# Varying a minibinder against a DUF4261 protein

A phenylalanine sits in a loop of the target, a DUF4261 domain-containing protein from Bacillales, near a leucine and a proline. The site extends across neighboring strands to a helix bearing both acidic and basic side chains.

Target sequence: MSLPKIILGIPGYWETRDEFIEAMARKGNGFIYAGSHIGNLNKPKDFFDVEMSEYNPYVAEAFEVAGNGSFKREHIDQLNEHKSIVYLLGEGGSIEKVLDIMEVASAVLHAGGMAVNVESSGRASTKEEWLGLTSSRDIAQVFTAFIQMSREENTFYTTGMHSFGYPDVQTTSEDITGSEVSTLFRIFCLYNLVEAPKITNGETFSTDPSSPIYLLKHKECTMFEEEDPFYNPFGVWNLIRNHRPIN

Starting minibinder, 66 residues: MTKEDRRILVVLESDDEDTDAILEKTKDFLRNVTGNDPNITVTGSKEVYDKDGLKFLEMTITVLKR

Backbone model:
Amino acid sequence: MSLPKIILGIPGYWETRDEFIEAMARKGNGFIYAGSHIGNLNKPKDFFDVEMSEYNPYVAEAFEVAGNGSFKREHIDQLNEHKSIVYLLGEGGSIEKVLDIMEVASAVLHAGGMAVNVESSGRASTKEEWLGLTSSRDIAQVFTAFIQMSREENTFYTTGMHSFGYPDVQTTSEDITGSEVSTLFRIFCLYNLVEAPKITNGETFSTDPSSPIYLLKHKECTMFEEEDPFYNPFGVWNLIRNHRPIN
Amino acid sequence: MTKEDRRILVVLESDDEDTDAILEKTKDFLRNVTGNDPNITVTGSKEVYDKDGLKFLEMTITVLKR
Repeated sequence: MSLPKIILGIPGYWETRDEFIEAMARKGNGFIYAGSHIGNLNKPKDFFDVEMSEYNPYVAEAFEVAGNGSFKREHIDQLNEHKSIVYLLGEGGSIEKVLDIMEVASAVLHAGGMAVNVESSGRASTKEEWLGLTSSRDIAQVFTAFIQMSREENTFYTTGMHSFGYPDVQTTSEDITGSEVSTLFRIFCLYNLVEAPKITNGETFSTDPSSPIYLLKHKECTMFEEEDPFYNPFGVWNLIRNHRPIN
Repeated sequence: MTKEDRRILVVLESDDEDTDAILEKTKDFLRNVTGNDPNITVTGSKEVYDKDGLKFLEMTITVLKR
């Protein structure tokens, strides 16, 4: 089984590696950049791979698409002026690992970063949104920062749950609204993150006693190839509505 | 690869900062990120100031060749 990976893309004003080194030293909240790695001297075994790339004319569009409406004209104008992009690369697979790289991304934002795209899920946040979602270390807000919900035809699905060490979730229905799906997926995913339940294939789930019941079927991630950042090595829960009772 | 690519800056928040301890922590960090590569060492350290008076420990990394 391949190890889950977290990839965070952070455009910024740094024209050179030296400018990034200096910015992190000044404003990076105790994180330092040393060559191709970033870390904190008080946790020398906790370090992250860093890649720095030049201006990319497609950054503003990519962030707007991934941003769920959060990127306004002023954000787009700022993104079009970026000088470089810092990519943070780390191992996922647990809440602790997500929280660790999240803190590094916040430090990079303070050091001159403009916004964060979670490349491993396709979820982008403005600087203000990221810092607001992550400052309390509340798992429900961290979930919002790291997980994207998408629709393809009548199939709704999440991407990015592998960061936390869990399967993603999907459902196919002609009758379910985007609002209902958003609530369903959020409650199901947070149930996994908060309670760490042992869910077996064929169990049922509902958000409350008065809501529809879903049959839970686990399957391998087939929507994305293993090389894709969205690939989930833990698989996908397929939630099936209107299952007839077994007689 | 230039000499500027081989430096580490750590802000010194007060004059009381233990720079020997910071240097040892930096060496530990480098050992972890390089997998204890004996050819990568910290060969220098000095205190520097920027234009606003903020103080740093600047450490130089040397890559030894054979």

All structures and binding outcomes here are computed, not measured, and may be mistaken. Changes are always to the binder, and each variant is built on and compared with the reference, the best design so far.

## Lys25→His/Phe29→Asp

Q: In binder helix 1, Lys25 touches target Leu41 and hydrogen-bonds to Asn42, while Phe29 rests against target Ile38, Gly39, Leu41, Pro44 and Phe47. What follows from replacing both?

A: The variant ranks far lower, with no reliable bound structure. Aspartate probably pays heavily for shedding water against a nonpolar patch, though His25 may contribute.

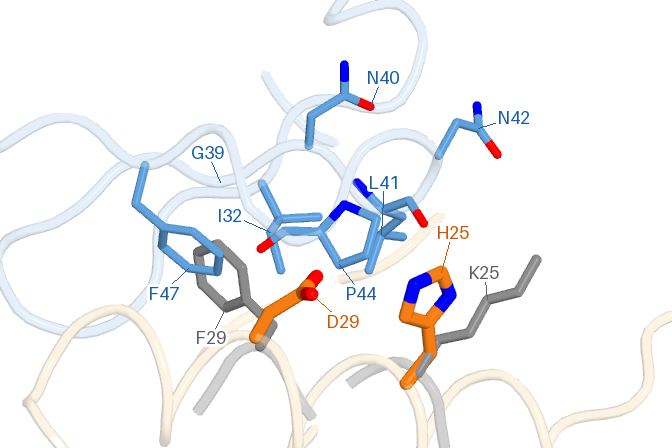
Phe29→Asp and Lys25→His near target Leu41, Asn42, Pro44 and Phe47, with old side chains gray, new ones orange and target residues blue. The close-ups each come from a single predicted structure, whose polar contacts are dashed; a bond that most other predictions lack is treated as absent in the text.

## Arg6→Ile/Val11→Met

Q: On binder strand 1, Arg6 has no steady partner and Val11 grazes target Ala25. How do isoleucine and methionine compare?

A: This variant is more likely to bind, by the model, and becomes the reference. Ile6 meets target Gly35, and Met11 brushes target Ala25 and Arg26. Added nonpolar contact may explain the gain.

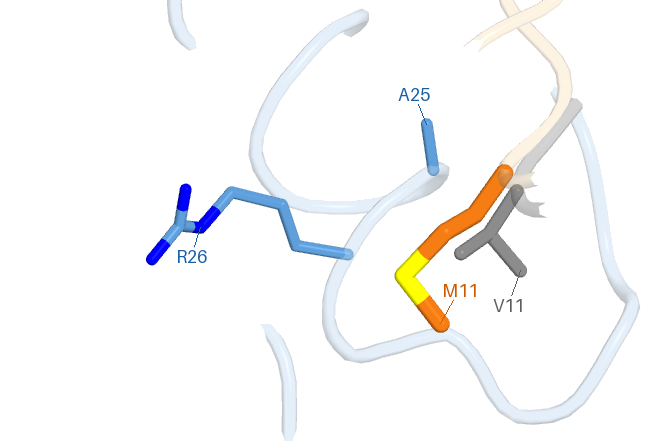
Val11→Met beside target Ala25 and Arg26.

## Ile6→Tyr/Leu9→His/Asn32→Asp

Q: Ile6 touches target Gly35, and Leu9 touches target Glu22 and Ala25. Asn32, in helix 1, lies against target Pro44 and Lys45, hydrogen-bonding to the proline's backbone. What if all three change?

A: A far weaker binder is expected, and its placement is uncertain. Losing leucine's fit against the target helix is one possible cause among several.

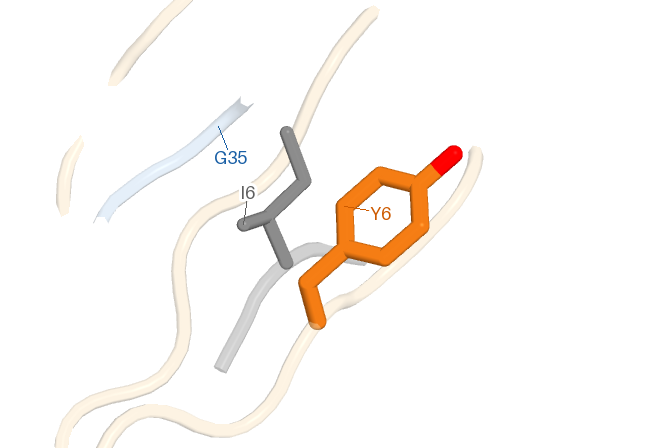
Ile6→Tyr near target Gly35, overlaid on the reference's pose.

## Asp28→Ser/Asn32→Phe

Q: Asp28 skims target Pro44, a helical turn from where Asn32 bonds to that residue's backbone. How do serine and phenylalanine fare?

A: They rank lower. Ser28 has no steady contact, and Phe32 leans on target Lys45 and Phe47 without the hydrogen bond. The bulky ring may fit this loop edge poorly.

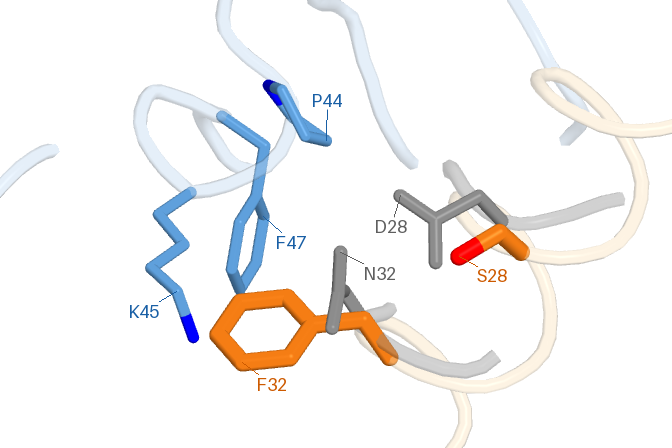
Asn32→Phe and Asp28→Ser with target Pro44, Lys45 and Phe47.

## Leu9→Arg/Asp52→Asn

Q: Leu9 lies against target Glu22 and Ala25, while Asp52, in a binder loop, has no steady partner. What do these replacements do?

A: Binding becomes far less likely, by the model, which finds no dependable pose. Despite the nearby glutamate, position 9 seems to need a compact nonpolar group.

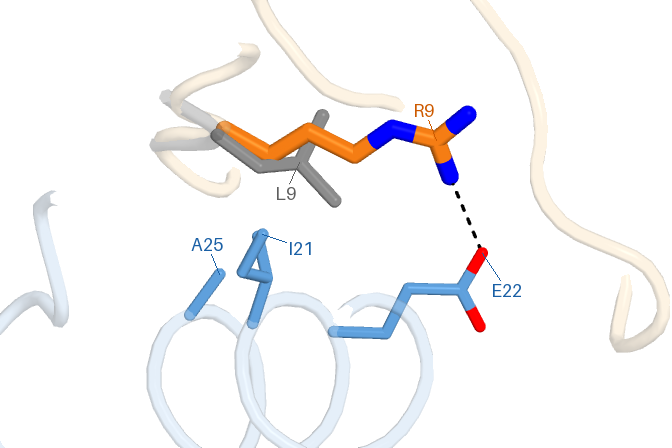
Leu9→Arg facing target Ile21, Glu22 and Ala25.

## Ala21→Glu/Val33→Ile/Asp50→Glu

Q: In helix 1, Ala21 makes no steady contact and Val33 touches target His37 and Phe47. Asp50, on strand 2, forms a salt bridge with target Arg26. Where does this variant rank?

A: It ranks higher and becomes the reference. Ile33 keeps valine's partners, and neither new glutamate steadily touches the target. Binder Lys51 replaces Arg7 in pairing with target Glu22, but the contacts do not clearly explain the gain.

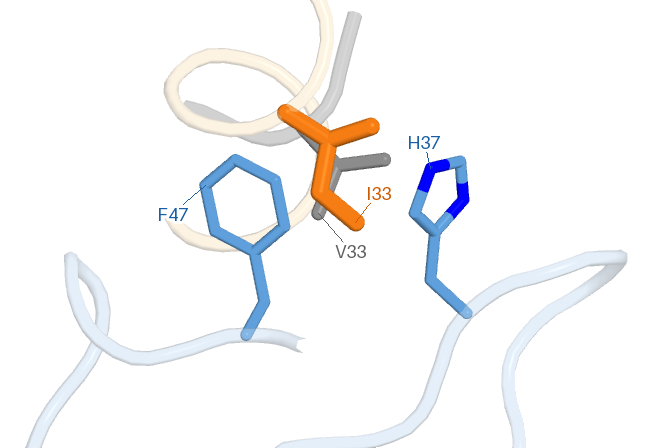
Val33→Ile against target His37 and Phe47.

## Lys51→His/Leu54→Trp

Q: Lys51 pairs with target Glu22 near the like-charged Arg26, which binder Leu54 grazes from strand 3. What happens with rings at both positions?

A: The prediction is a far weaker binder. His51 only brushes target Arg26, Trp54 finds no steady partner, and binder Phe56 leaves target Ala25. Mostly neutral histidine probably cannot replace lysine's charge, though tryptophan may also disturb the fit.

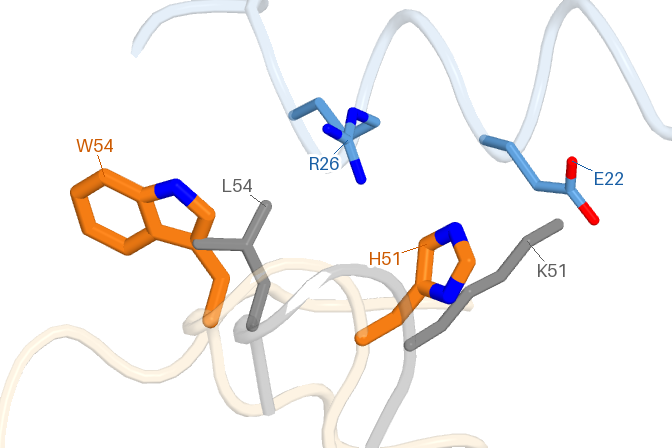
Lys51→His and Leu54→Trp near target Glu22 and Arg26.

## Ile6→His/Arg7→Phe/Leu9→Lys

Q: Along strand 1, Ile6 now touches target Ala34, Arg7 pairs with target Asp18, and Leu9 meets target Ile21, Glu22 and Ala25. How does the rewritten strand do?

A: It ranks far lower, with no trustworthy pose. Removing a salt bridge and making nonpolar contacts polar could both contribute.

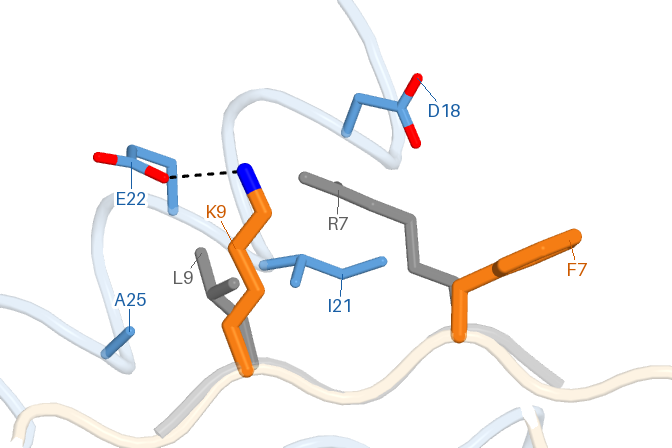
Leu9→Lys and Arg7→Phe with target Asp18, Ile21, Glu22 and Ala25.

## Thr26→Gly/Ile33→Val

Q: In helix 1, Thr26 grazes target Leu41, and Ile33 contacts target His37 and Phe47. What does shrinking both do?

A: A stronger binder is expected, and both changes carry forward. Their partners stay the same, while binder Lys25 regains its hydrogen bond to target Asn42 and binder Asn32 meets target Lys45. The helix may settle better against the target loop.

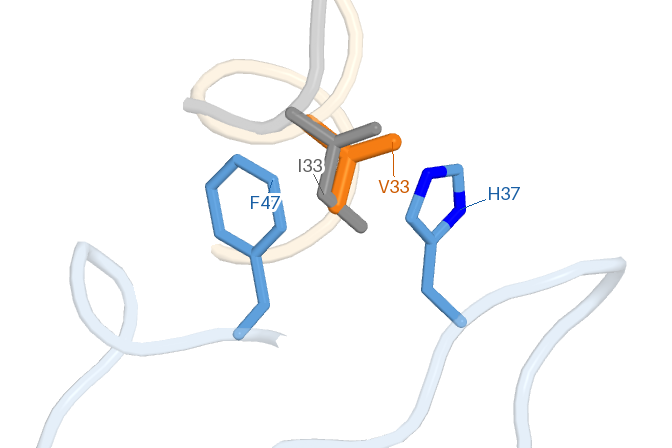
Ile33→Val beside target His37 and Phe47.

## Arg7→Lys/Phe29→His

Q: Arg7 pairs with target Asp18, and Phe29 nestles among target Ile32, Ala34, His37, Gly39, Leu41, Pro44 and Phe47. How do another cation and another ring compare?

A: The variant ranks lower. Lys7 keeps the salt bridge and adds target Ile21, but His29 retains only target Leu41. The smaller, polar ring is the likelier cause.

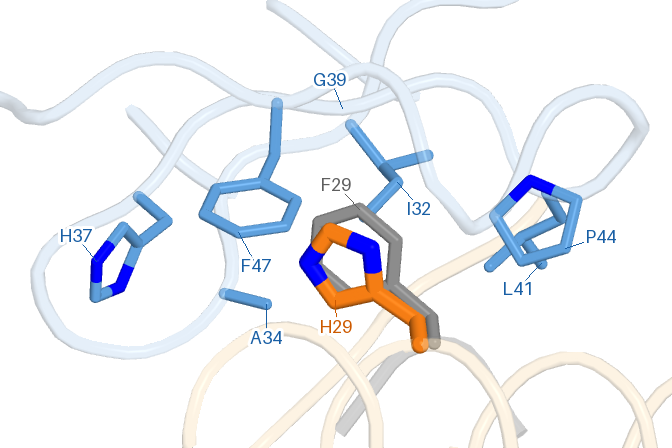
Phe29→His among target Ile32, His37, Leu41, Pro44 and Phe47.

## Asn32→Glu/Asp52→Trp

Q: Asn32 bonds to the backbone of target Pro44, and Asp52 now pairs with target Arg26. What comes of changing them?

A: The rank is about the same, so the reference stays. Glu32 still touches target Pro44 and Lys45 without the hydrogen bond, and Trp52 lies against target Glu22 and Arg26. Binder Arg7 and Tyr49 gain polar contacts with target Glu22, perhaps offsetting the losses.

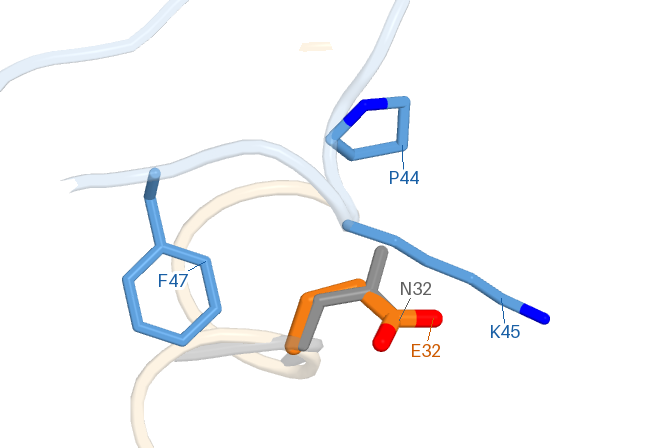
Asn32→Glu near target Pro44, Lys45 and Phe47.

## Met11→Glu/Phe29→Asp/Asn32→Asp

Q: Met11 brushes target Ala25 and Arg26, Phe29 fills the nonpolar patch, and Asn32 meets target Pro44 and Lys45. What if all become acidic?

A: The model finds binding far less likely and gives no reliable arrangement. As before, charge at position 29 is the main suspect, though it is not tested alone.

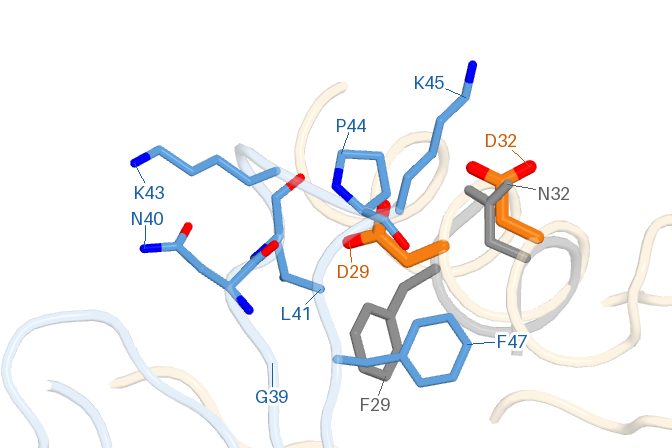
Phe29→Asp and Asn32→Asp, overlaid on the reference's pose, near target Leu41, Pro44, Lys45 and Phe47.

## Leu9→Glu/Lys51→Asp

Q: Leu9 touches target Ile21, Glu22 and Ala25, and binder Lys51 pairs with that glutamate. How do acids fare here?

A: A weaker binder is predicted. Glu9 keeps only target Ile21, while Asp51 takes over from binder Asp52 in pairing with target Arg26. Rearranged salt bridges apparently cannot make up for lost nonpolar contact.

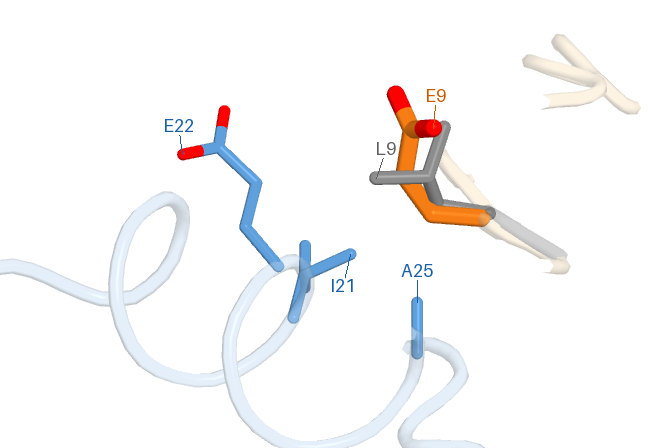
Leu9→Glu opposite target Ile21, Glu22 and Ala25.

## Lys25→Val/Gly26→Leu

Q: Lys25 lies along target Leu41 and bonds to Asn42, while Gly26 skims the same leucine. What do two nonpolar replacements bring?

A: The variant ranks far lower. Val25 meets target Pro44 but loses the hydrogen bond. Leu26 reaches target Ile32 and Leu41, while binder Ile8 and Phe29 lose that isoleucine, suggesting that the added bulk displaces existing contacts.

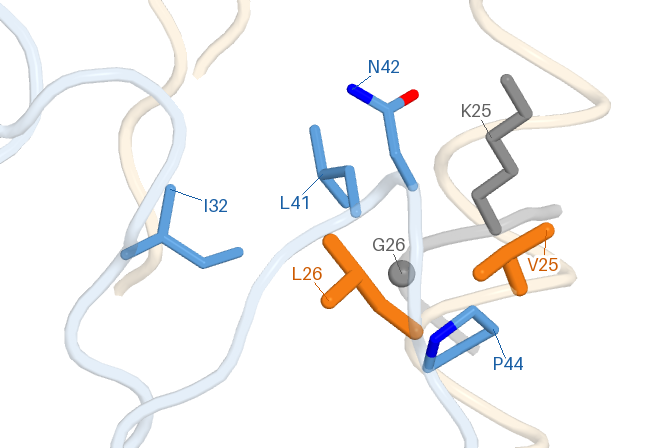
Lys25→Val and Gly26→Leu with target Ile32, Leu41, Asn42 and Pro44.

## Ile6→Tyr/Lys51→Arg

Q: Ile6 touches target Ala34, and Lys51 both lies against and pairs with target Glu22. What do larger side chains do?

A: They make binding less likely, by the model. Arg51 keeps the salt bridge, and Tyr6 shifts to target Gly35. Binder Leu9 loses target Ile21, and binder Phe29 loses target Ala34 and Pro44, so the overall fit may loosen.

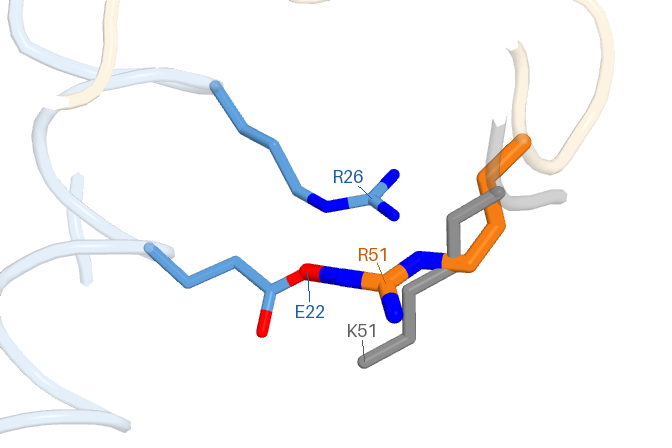
Lys51→Arg beside target Glu22 and Arg26.

## Val42→Ile/Ser45→Glu

Q: Neither of these strand 2 residues steadily touches the target. Where does changing them leave the design?

A: It ranks about level, and the reference stays. Neither new residue engages the target. Binder Asn32 loses its hydrogen bond to target Pro44, again suggesting that this bond is dispensable.

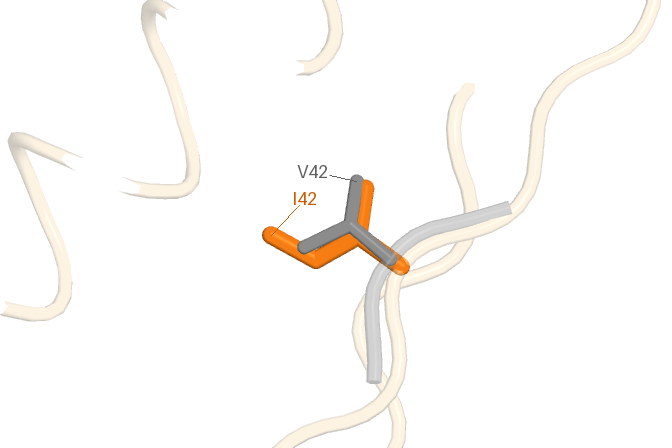
Val42→Ile, with no target residue close enough to draw.

## Asp5→Glu/Met11→Val

Q: On strand 1, Asp5 has no steady partner and Met11 grazes target Ala25 and Arg26. What is the effect?

A: Predicted binding is essentially unchanged, and neither change is kept. Glu5 stays free and Val11 makes the same light contacts. This hints that Ile6 mattered more than Met11 when they arrived together.

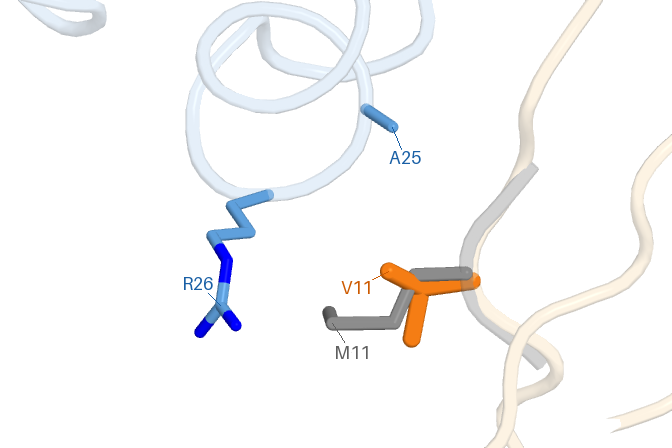
Met11→Val near target Ala25 and Arg26.

## Ile22→Met/Val33→Tyr

Q: In helix 1, Ile22 brushes target Leu41, and Val33 touches target His37 and Phe47. How do methionine and tyrosine compare?

A: The variant is expected to be a weaker binder. Both positions keep their partners, so the contacts leave this unexplained, though tyrosine may be too large.

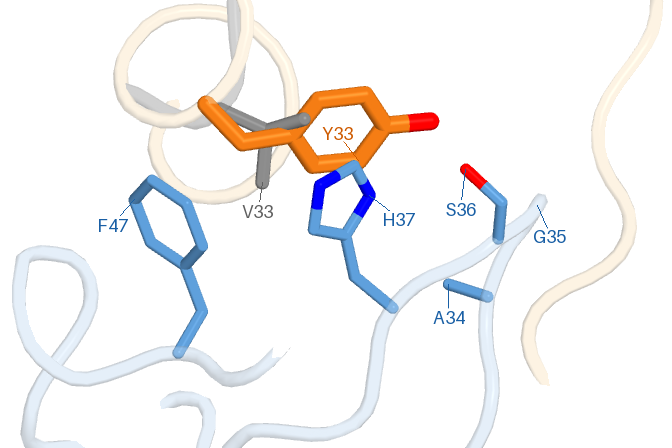
Val33→Tyr near target Ala34, His37 and Phe47.

## What the target wants from a binder

The best design ranks far higher than the start and carries Arg6→Ile/Val11→Met/Ala21→Glu/Thr26→Gly/Asp50→Glu.

Final sequence: MTKEDIRILVMLESDDEDTDEILEKGKDFLRNVTGNDPNITVTGSKEVYEKDGLKFLEMTITVLKR

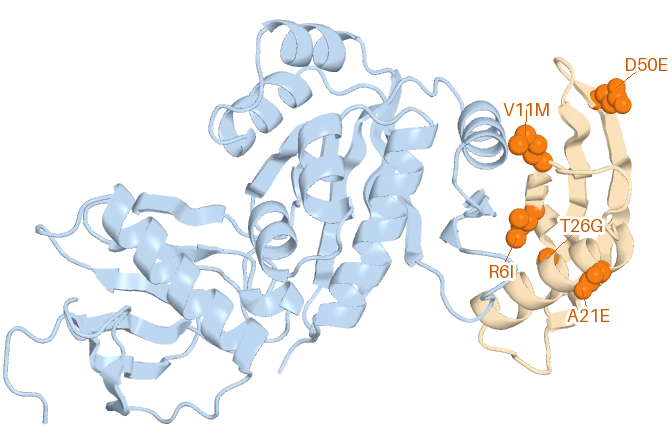
The final complex, with the target pale blue, the binder pale orange and side chains that differ from the start as orange spheres.

The predictions favor two nonpolar anchors on the binder: phenylalanine at 29, in the patch around target Leu41 and Phe47, and leucine at 9, against the target helix. Around them, they favor isoleucines at 6 and 8 near target Ala34, valine or isoleucine at 33, and a small residue at 26. The preferred polar contacts join Arg7 to target Asp18, Lys25 to target Asn42, and Lys51 to target Glu22. Binder positions 11, 32 and 52 appear to allow some variation.

The predictions disfavor polar or charged replacements at 9 and 29, large rings at 6, 32 and 33, bulk at 26, and loss of lysine at 25 or 51. Because every variant combines changes, each of these preferences remains an inference.